Biochemist: Let's go through a nanobody aimed at ENY2, a transcription and mRNA export factor. Both chains are numbered sequentially, and the target chain may be only one domain.
Target, ENY2: MSREQNNTIRNSINAKLIETGERERLREALQLKLVECGWTKEVTAHCQEIVKKRGFENISIDELVAELVPKSRALVPNQVKKELLESIRLFLAKQNNL
Starting nanobody: QVQLQESGGGLVQAGGSLRLSCAASGNVFDILISGWYRQAPGKERELVAGITSDSLTNYADSVKGRFTISRDNAKNTVYLQMNSLKPEDTAVYYCAVLVLFDDVGDLLTVYWGQGTQVTVSS

Predicted starting complex, target first:
């Protein structure tokens, strides 16, 4: 499978997710799962910790994001990642009659 | 897509007051940081006031005691109450928000408003 064939498949998948409204549904489901597992509270606490340590006067919003994003992405539970990927696979199976 | 709508700018006499509003629309789950920035002609954009989701506030030294930042979570709106305005406060005021989730699936995205002009005459 060539790199060009993989990019074409990815673009087709993304287009189907957008056109069917499935991307919005998956986003809402992800938000709910992340709230339920406590991720939002952990990220909020991490944000407050950075602001307390650096002082709000001493960090721009862009610098805050640069520090916050890597840790916050690492905090996403593997189970939530697996559930999202499974939802995408099930959607694609319905669209492609696998 | 998240969009910010700023309002409340205008022309005001020195010593007067204005209240700026910044309403976030779209499918916004949580706003972690809201801030007001300003840019006067020929100057760099500077932080005026910031507020975290747990209501920790901060102000530039030049506006402390005169400006108050606040938020209304039910409306996804952040406000800047500006009292005792001075000609030096003349600038374009921008709101910015750090959003936990946006409508395209990105996490921790910064959005900026288009800006609202505040002009303080003597």
């Amino acid at each position: 499978m060539s790199r060009e064939q993989n990019n074409t498949i990815r673009n087709s998948i993304n287009a189907k997710l957008i056109e069917t409204g499935e991307r919005e549904r998956l986003r809402e489901a992800l938000q709910l799962k992340l709230v339920e597992c406590g991720w939002t509270k952990e990220v909020t606490a991490h944000c407050q910790e950075i602001v307390k340590k650096r002082g709000f006067e001493n960090i721009s919003i862009d610098e805050l994001v640069a520090e916050l994003v890597p840790k916050s992405r690492a905090l996403v539970p593997n189970q939530v990642k697996k559930e999202l990927l499974e939802s995408i696979r099930l959607f694609l199976a319905k669209q492609n009659n696998l | 897509q998240v969009q910010l709508q700023e309002s409340g700018g205008g022309l005001v006499q020195a010593g007067g007051s204005l209240r700026l509003s910044c309403a976030a629309s779209g499918n916004v789950f949580d706003i972690l940081i809201s801030g007001w920035y300003r840019q006067a002609p020929g100057k760099e954009r500077e932080l005026v006031a910031g507020i975290t989701s747990d209501s920790l506030t901060n102000y530039a030294d030049s506006v402390k005691g005169r400006f108050t930042i606040s938020r209304d979570n039910a409306k996804n709106t952040v406000y800047l109450q500006m009292n005792s305005l001075k000609p030096e406060d003349t600038a374009v005021y921008y709101c910015a928000v750090l959003v936990l989730f946006d409508d395209v699936g990105d996490l921790l995205t910064v959005y900026w408003g288009q800006g609202t002009q505040v002009t303080v005459s003597s």
How does the starting design sit?

Structural biologist: In the predicted complex, all three binding loops lie on a largely helical surface. In CDR1, Asn27 hydrogen-bonds to target Glu24, Phe29 meets Gln31, and Ile33 reaches a greasy patch of Cys47, Phe56, Ile61 and Leu64. In CDR2, Thr52 and Asn58 touch target Phe56, while Asp54 hydrogen-bonds to Gln48. CDR3 adds mostly hydrophobic side chains, with Leu100 and Phe101 around Trp39 and Leu98 by Ile61 and Val65. Everything here is computed: a structure prediction model's score for the interface sorts the mutants, and no assay has tested them. Whether any of them really binds is unknown.

Biochemist: Take a double mutant: lysine in place of Asp30 in CDR1 and alanine in place of Asp102 in CDR3. Does it hurt or help binding?

Structural biologist: It helps, and the predicted gain is large, so this mutant becomes the template. Asp30 has no steady contact, whereas Lys30 rests against target Thr44. Residue 102 stays at the margin near Arg27 either way. Nearby, Leu32 gains Cys47 and Asp103 forms a salt bridge with Arg23. Lysine's longer chain probably helps by reaching the target, but the two substitutions aren't separated.

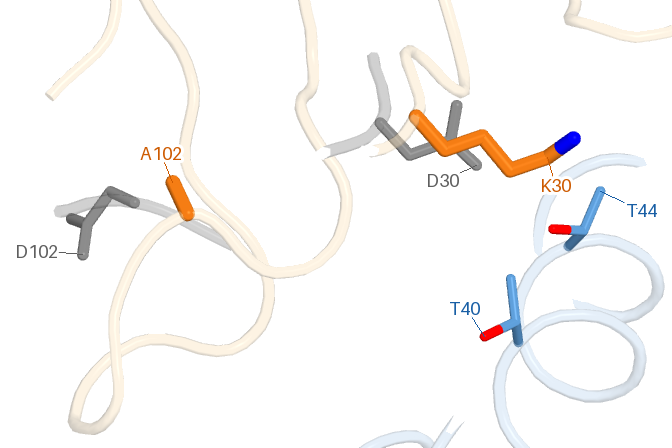
Lysine in place of Asp30 and alanine in place of Asp102, near target Thr40 and Thr44, with old side chains gray, new ones orange and target residues blue. Throughout, dashed lines are the polar contacts of just the one model drawn; a bond that most other predictions lack is treated as absent in the text.

Biochemist: Next, valine in place of Ile51 in CDR2. Does it make the association less stable?

Structural biologist: No, predicted stability is about the same, and the template stays. Ile51 only grazes target Phe56, and so does Val51. One small greasy side chain replaces another at the edge, so little change is unsurprising.

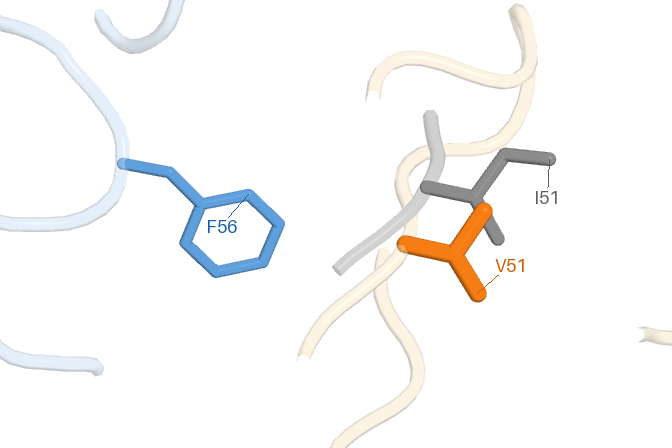
Valine in place of Ile51, near target Phe56.

Biochemist: Isoleucine in place of Thr52, also in CDR2, makes that position greasier. Would you expect it to destabilise the complex?

Structural biologist: No, the computed stability likely stays the same, so the template is kept. Thr52 touches target Val51 and Phe56; Ile52 keeps both and adds Cys47. Meanwhile Lys30 loses Thr44, Ile33 loses Phe56 and Asp54 loses Gln48. The extra hydrophobic contact may simply be offset by those losses.

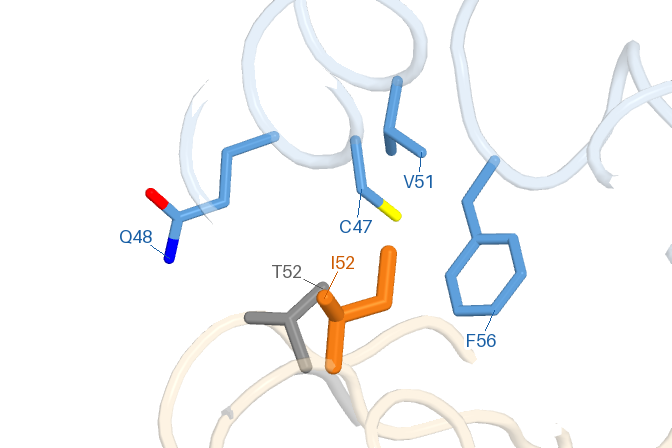
Isoleucine in place of Thr52, near target Cys47, Gln48, Val51 and Phe56.

Biochemist: Now isoleucine in place of Phe29 in CDR1. Classify the effect on binding: increased, decreased or unchanged?

Structural biologist: Increased, by a plain margin in the predictions, and the substitution is carried forward. Phe29 touches target Gln31, Val35 and Thr40, while Ile29 keeps only Gln31. The gains lie elsewhere: Leu56 meets target Phe56, Phe101 reaches Trp39, and the backbone of Val104 hydrogen-bonds to Arg23. Perhaps the smaller side chain lets its neighbours settle closer, though its own contacts don't show why it wins.

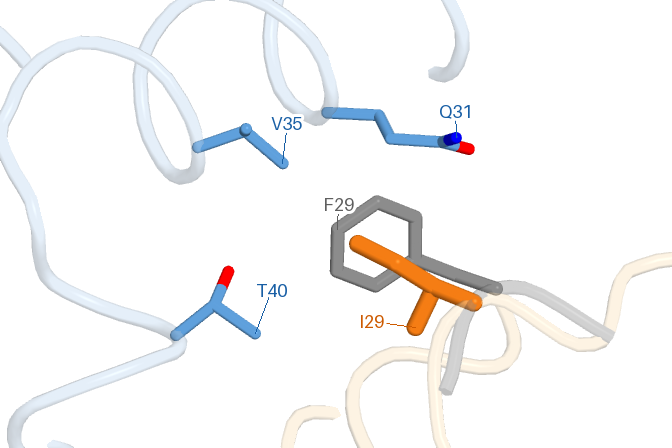
Isoleucine in place of Phe29, near target Gln31, Val35 and Thr40.

Biochemist: A mutant with four substitutions follows: isoleucine in place of Val28 in CDR1 and, in CDR3, glutamine in place of Phe101, leucine in place of Val104 and valine in place of Leu108. Does it help or hurt?

Structural biologist: It helps, again by a plain predicted margin, and all four substitutions join the template. Phe101 covers Arg27, Leu30, Gln31, Leu34 and Trp39, yet Gln101 has no steady contact. Val104 gives up its backbone hydrogen bond to Arg23, but Leu104 lies against Arg23 and Leu84. Val108 keeps Leu68 and loses Val69, and residue 28 touches nothing steadily before or after. Leu98 also gains Ile61 and Leu64. That added greasy contact may outweigh the loss at 101, but no single substitution can be credited.

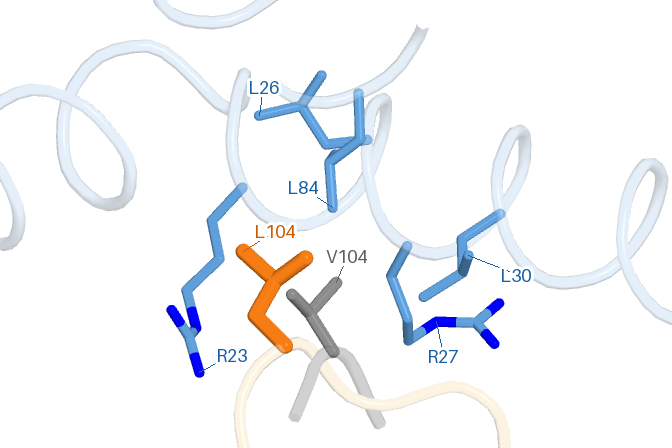
Leucine in place of Val104, near target Arg23, Leu26, Arg27, Leu30 and Leu84.

Biochemist: Try glycine in place of Ile33 in CDR1 with phenylalanine in place of Thr52 in CDR2. Is the association less stable?

Structural biologist: Yes, it is predicted to be less stable, so the template stands. Ile33 sits on target Cys47, Phe56 and Leu64; Gly33 has no steady contact. Phe52 does take up Cys47, Val51, Phe56 and Leu64, and its backbone hydrogen-bonds to Gln48. Even so, Leu98 loses Ile61 and Asn58 loses Glu57. The likely reading is that the ring doesn't make up for the missing isoleucine, though the pair was only tried together.

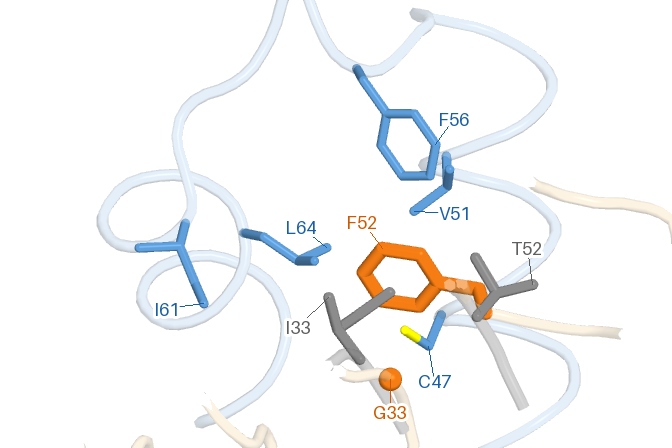
Phenylalanine in place of Thr52 and glycine in place of Ile33, near target Cys47, Val51, Phe56, Ile61 and Leu64.

Biochemist: Here is a milder change at 33: valine in place of Ile33, along with glycine in place of Asn58, methionine in place of Ala102 and alanine in place of Thr109. Does this destabilise the complex?

Structural biologist: Yes, it is likely destabilised, according to the model, and the template is unchanged. Val33 keeps target Phe56 but loses Cys47 and Leu64. Gly58 gives up Glu57 and most of its contact with Phe56. Met102 keeps Gln31 but not Leu30, and Ala109 only brushes Val65. Lost side-chain contact at 33 and 58 is a plausible cause, but the four changes can't be told apart.

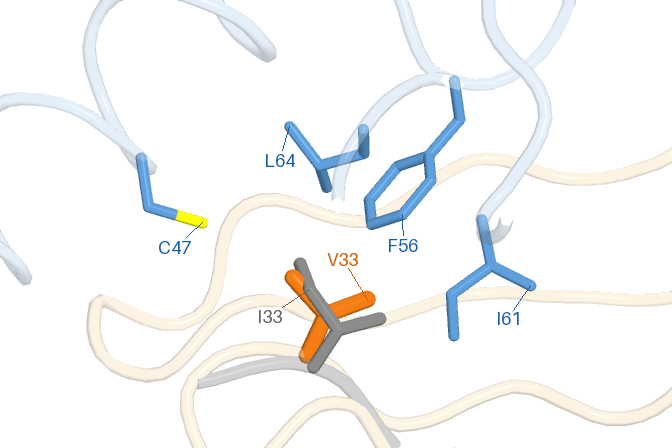
Valine in place of Ile33, near target Cys47, Phe56, Ile61 and Leu64.

Biochemist: Another foursome: valine in place of Gly50 and tyrosine in place of Leu56 in CDR2, with serine in place of Asp103 and methionine in place of Leu104 in CDR3. Increased, decreased or unchanged?

Structural biologist: Unchanged, as far as the predictions can tell, so the template remains. Val50 and Tyr56 both rest on target Phe56, and Tyr56 adds Val51. Ser103 stays marginal, as Asp103 was. Met104 keeps Leu84 but exchanges Arg23 for Leu26. The greasy character at 104 survives, which may be why little shifts.

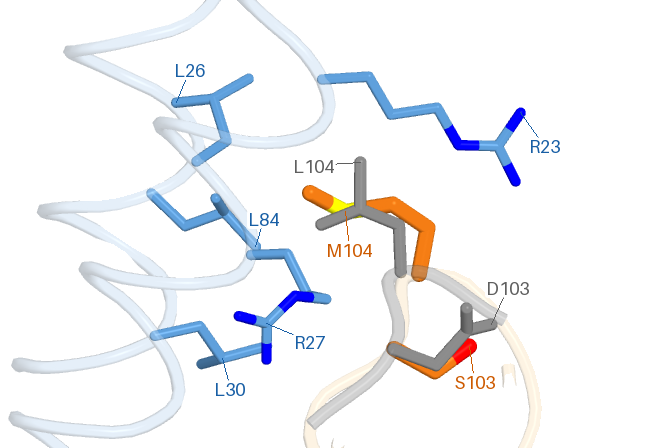
Methionine in place of Leu104 and serine in place of Asp103, near target Arg23, Leu26, Arg27, Leu30 and Leu84.

Biochemist: Consider threonine in place of Asn27 in CDR1 plus methionine in place of Ala102 in CDR3. Helpful or harmful?

Structural biologist: Harmful, in the model's estimate, and the template holds. Thr27 still touches target Arg27, as Asn27 does. Met102 actually reaches more, adding Arg27 and Leu34 to Leu30 and Gln31. Leu104, however, loses Leu84. The larger side chain at 102 may disturb its neighbour, but the local contacts alone don't explain the drop.

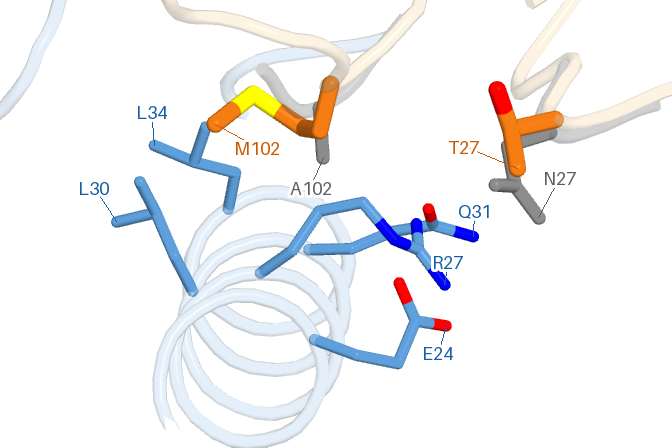
Methionine in place of Ala102 and threonine in place of Asn27, near target Glu24, Arg27, Leu30, Gln31 and Leu34.

Biochemist: What about lysine in place of Asn27 with phenylalanine in place of Leu56? Is the association less stable?

Structural biologist: No, its expected stability is about the same, and the template is retained. Lys27 still touches target Arg27, but now sets like charge beside it. Phe56 in the binder keeps target Phe56 and adds Val51. A small charge penalty and a small hydrophobic gain may cancel, though the pair can't show that.

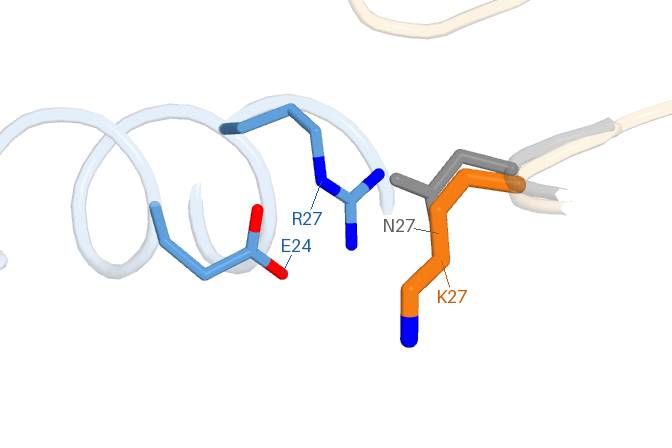
Lysine in place of Asn27, near target Glu24 and Arg27.

Biochemist: A single substitution in CDR1: phenylalanine in place of Leu32. Does it destabilise the complex?

Structural biologist: Yes, the complex is likely destabilised by this change alone, in the model's view, so Leu32 stays. Leu32 touches target Thr44 and Cys47; Phe32 keeps both and adds Val43 and Leu68. Yet Ile33 loses Cys47. The bulkier ring probably crowds its neighbour, so more contact at one position need not mean a better interface.

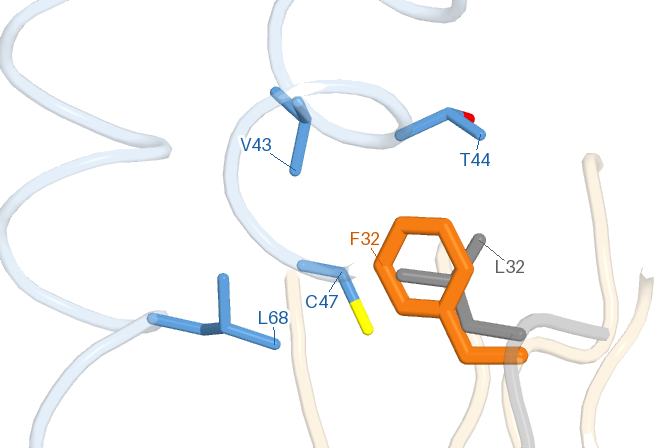
Phenylalanine in place of Leu32, near target Val43, Thr44, Cys47 and Leu68.

Biochemist: Now leucine in place of Asn27, with three CDR3 changes: proline in place of Leu98, valine in place of Leu104 and glycine in place of Asp106. How would you classify the effect?

Structural biologist: Decreased, and by a large predicted margin; the template stays. Leu27 keeps target Arg27 and adds Gln31. Against that, Pro98 keeps Ile61 and Val65 but loses Leu64 and Leu68, Val104 loses Arg23 and Leu84, and Gly106 loses the salt bridge Asp106 makes with Arg73. Losing so much hydrophobic contact in CDR3 is the likeliest reason, with the share of each change unknown.

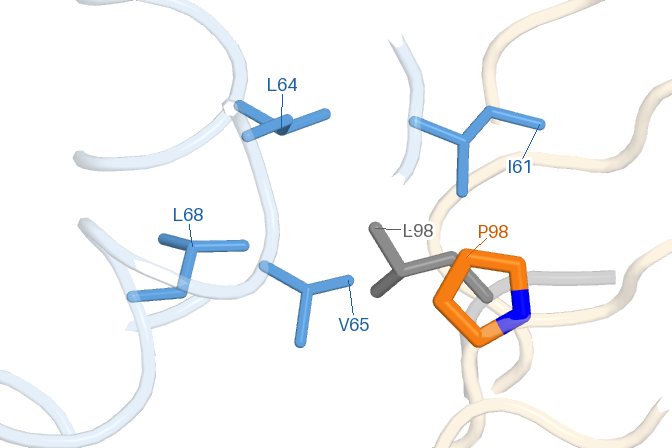
Proline in place of Leu98, near target Ile61, Leu64, Val65 and Leu68.

Biochemist: Glycine in place of Thr109, late in CDR3. Does it hurt or help?

Structural biologist: Neither, by prediction, and the template is unaltered. Neither Thr109 nor Gly109 has a steady target contact. Leu107 picks up Ser72 and Val108 picks up Val69, without a visible benefit. With no side-chain contact to lose, a neutral result is reasonable.

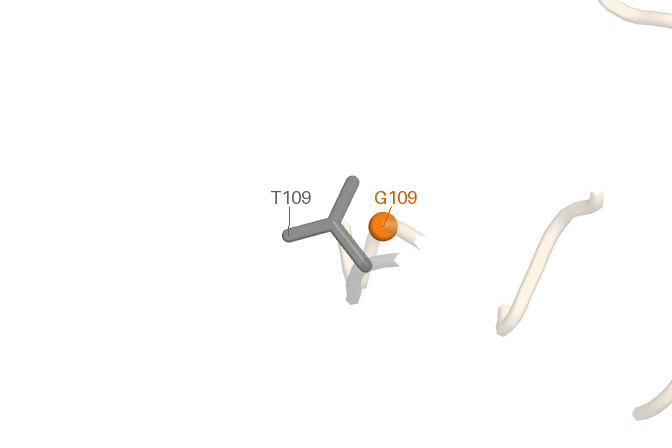
Glycine in place of Thr109, with no target residue close enough to be drawn.

Biochemist: Threonine in place of Leu56 swaps a greasy CDR2 side chain for a smaller, more polar one. Is the association less stable?

Structural biologist: No, the modelled stability is about the same, so Leu56 remains. Leu56 rests on target Phe56, and Thr56 only grazes it. This contact is probably peripheral, since weakening it costs little.

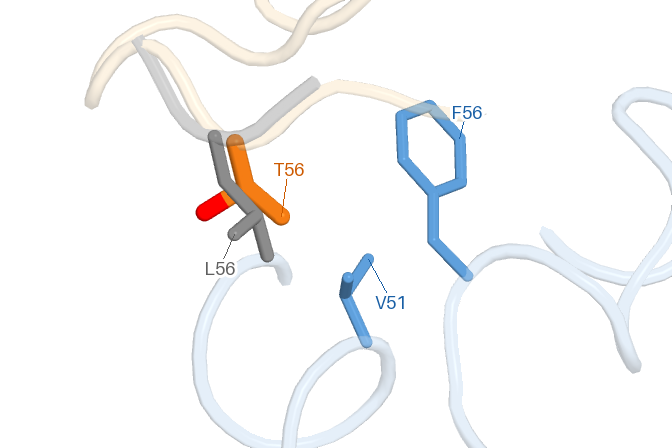
Threonine in place of Leu56, near target Val51 and Phe56.

Biochemist: Four more together: glutamine in place of Asn27, leucine in place of Gly50, glutamine in place of Ala102 and methionine in place of Val110. Would they destabilise the complex?

Structural biologist: Yes, a strong destabilisation is predicted, and the template stands. Gln27 gains a hydrogen bond to target Arg27, Leu50 settles on Phe56, and the backbone of Gln102 hydrogen-bonds to Arg27. But Met110 keeps Ile61 and loses Val65, Ile33 loses Phe56, and Leu98 loses Ile61 and Leu68. New polar contacts at the rim may not repay lost greasy ones, though no one substitution can be blamed.

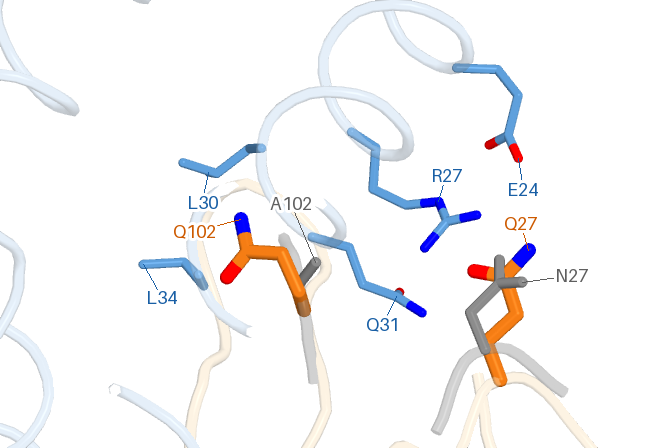
Glutamine in place of Ala102 and glutamine in place of Asn27, near target Glu24, Arg27, Leu30, Gln31 and Leu34.

Biochemist: Phenylalanine in place of Ser53 in CDR2: increased, decreased or unchanged?

Structural biologist: Unchanged, in the computed ranking, and Ser53 is kept. Ser53 barely reaches target Thr44 and Gln48, while Phe53 lies on both. Ile33 loses Cys47 in exchange. An aromatic ring gains little from mostly polar neighbours, which may explain the flat result.

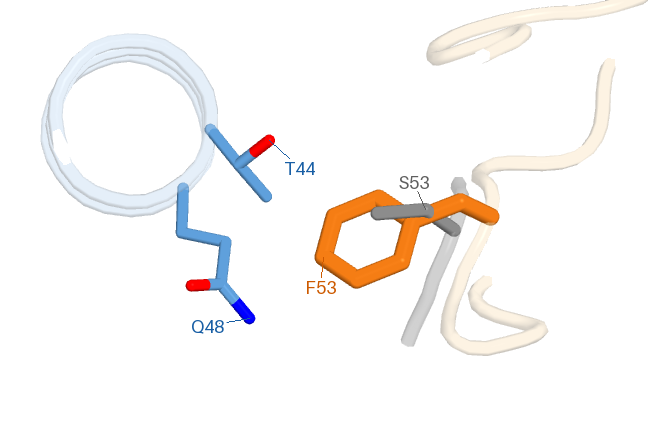
Phenylalanine in place of Ser53, near target Thr44 and Gln48.

Biochemist: Next, arginine in place of Gly50, phenylalanine in place of Leu56, proline in place of Asp103 and serine in place of Leu107. Help or hurt?

Structural biologist: Neither, on the model's reckoning, so the template is kept. Arg50's side chain hydrogen-bonds to the backbone of target Phe56 and Ile59, and Phe56 in the binder adds Val51. Pro103 gains Leu30, Leu34 and Trp39. Ser107 trades Leu107's contact with Trp39 for a hydrogen bond to Ser72. Leu98 and Ile33 both lose Leu64, so gains and losses may balance.

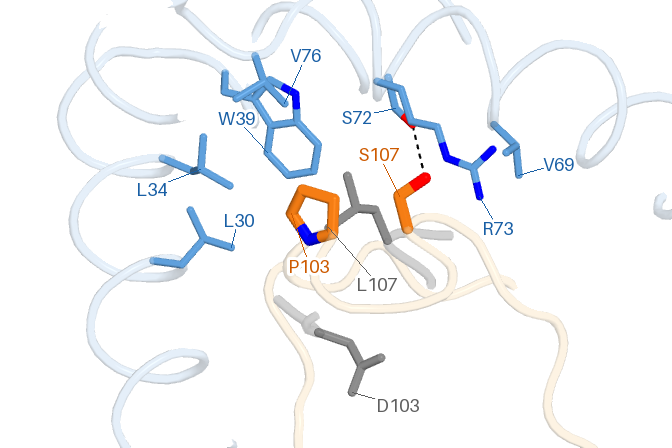
Proline in place of Asp103 and serine in place of Leu107, near target Leu30, Leu34, Trp39, Val69, Ser72, Arg73 and Val76, with the old binder laid onto the new pose.

Biochemist: And isoleucine in place of Val97 with glutamate in place of Asp106, both in CDR3. Is the association less stable?

Structural biologist: No, predicted stability is about the same, and the template is unchanged. Residue 97 has no steady contact in either form. Asp106 makes a salt bridge with target Arg73, and Glu106 does not. The negative charge remains, which may soften the loss, but the salt bridge itself seems dispensable here.

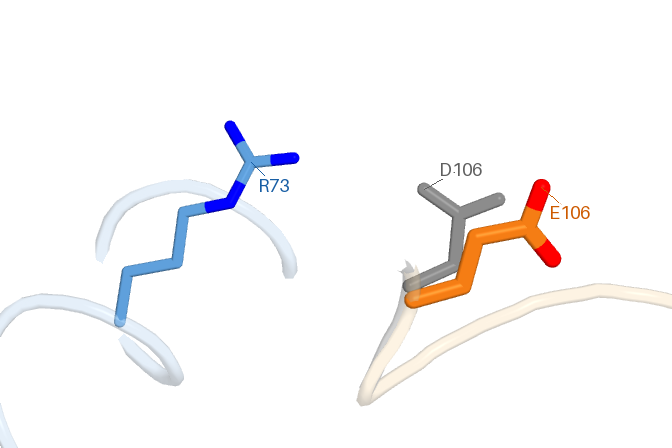
Glutamate in place of Asp106, near target Arg73.

Biochemist: Which design stands as the best overall?

Structural biologist: The template that has stood since the mutant with Leu104. It carries Ile28, Ile29, Lys30, Gln101, Ala102, Leu104 and Val108, and is predicted to bind far better than the starting design.
Best design: QVQLQESGGGLVQAGGSLRLSCAASGNIIKILISGWYRQAPGKERELVAGITSDSLTNYADSVKGRFTISRDNAKNTVYLQMNSLKPEDTAVYYCAVLVLQADLGDLVTVYWGQGTQVTVSS

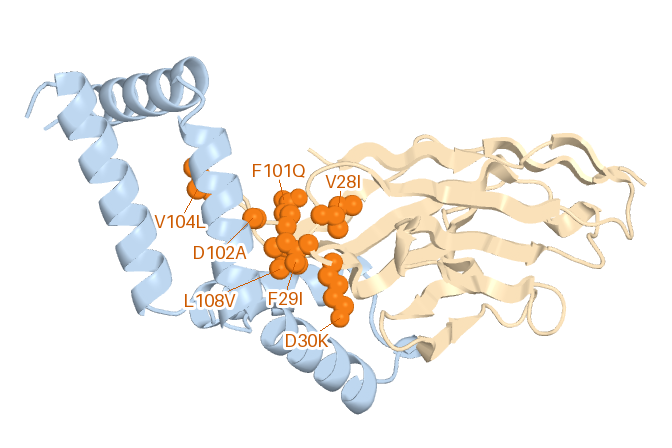
The whole final complex, with the target pale blue, the binder pale orange and the side chains that differ from the start as orange spheres.

Biochemist: So what does this target want from a binder?

Structural biologist: The predictions favor a greasy core. Ile33, Leu98 and Val110 cover target Cys47, Phe56, Ile61, Leu64, Val65 and Leu68, and every mutant that alters one of them scores worse, though always with other changes present. Keep them aliphatic and well fitted.

In CDR1, the clearest evidence favors isoleucine over phenylalanine at 29 and leucine over phenylalanine at 32, as both were tested alone. Lys30 arrives with a large gain, shared with Ala102. Keep 102 small: methionine or glutamine there appears only in weaker mutants, again in company. At 104, leucine suits the spot by Leu84 and methionine is tolerated, while valine appears in a much weaker group.

The CDR2 rim is forgiving. Position 56 accepts threonine alone, and aromatic side chains in mixed mutants; 52 accepts isoleucine and 53 accepts phenylalanine, without benefit. Avoid trading core contacts for polar ones at the edge, and avoid adding bulk merely to touch more of the target.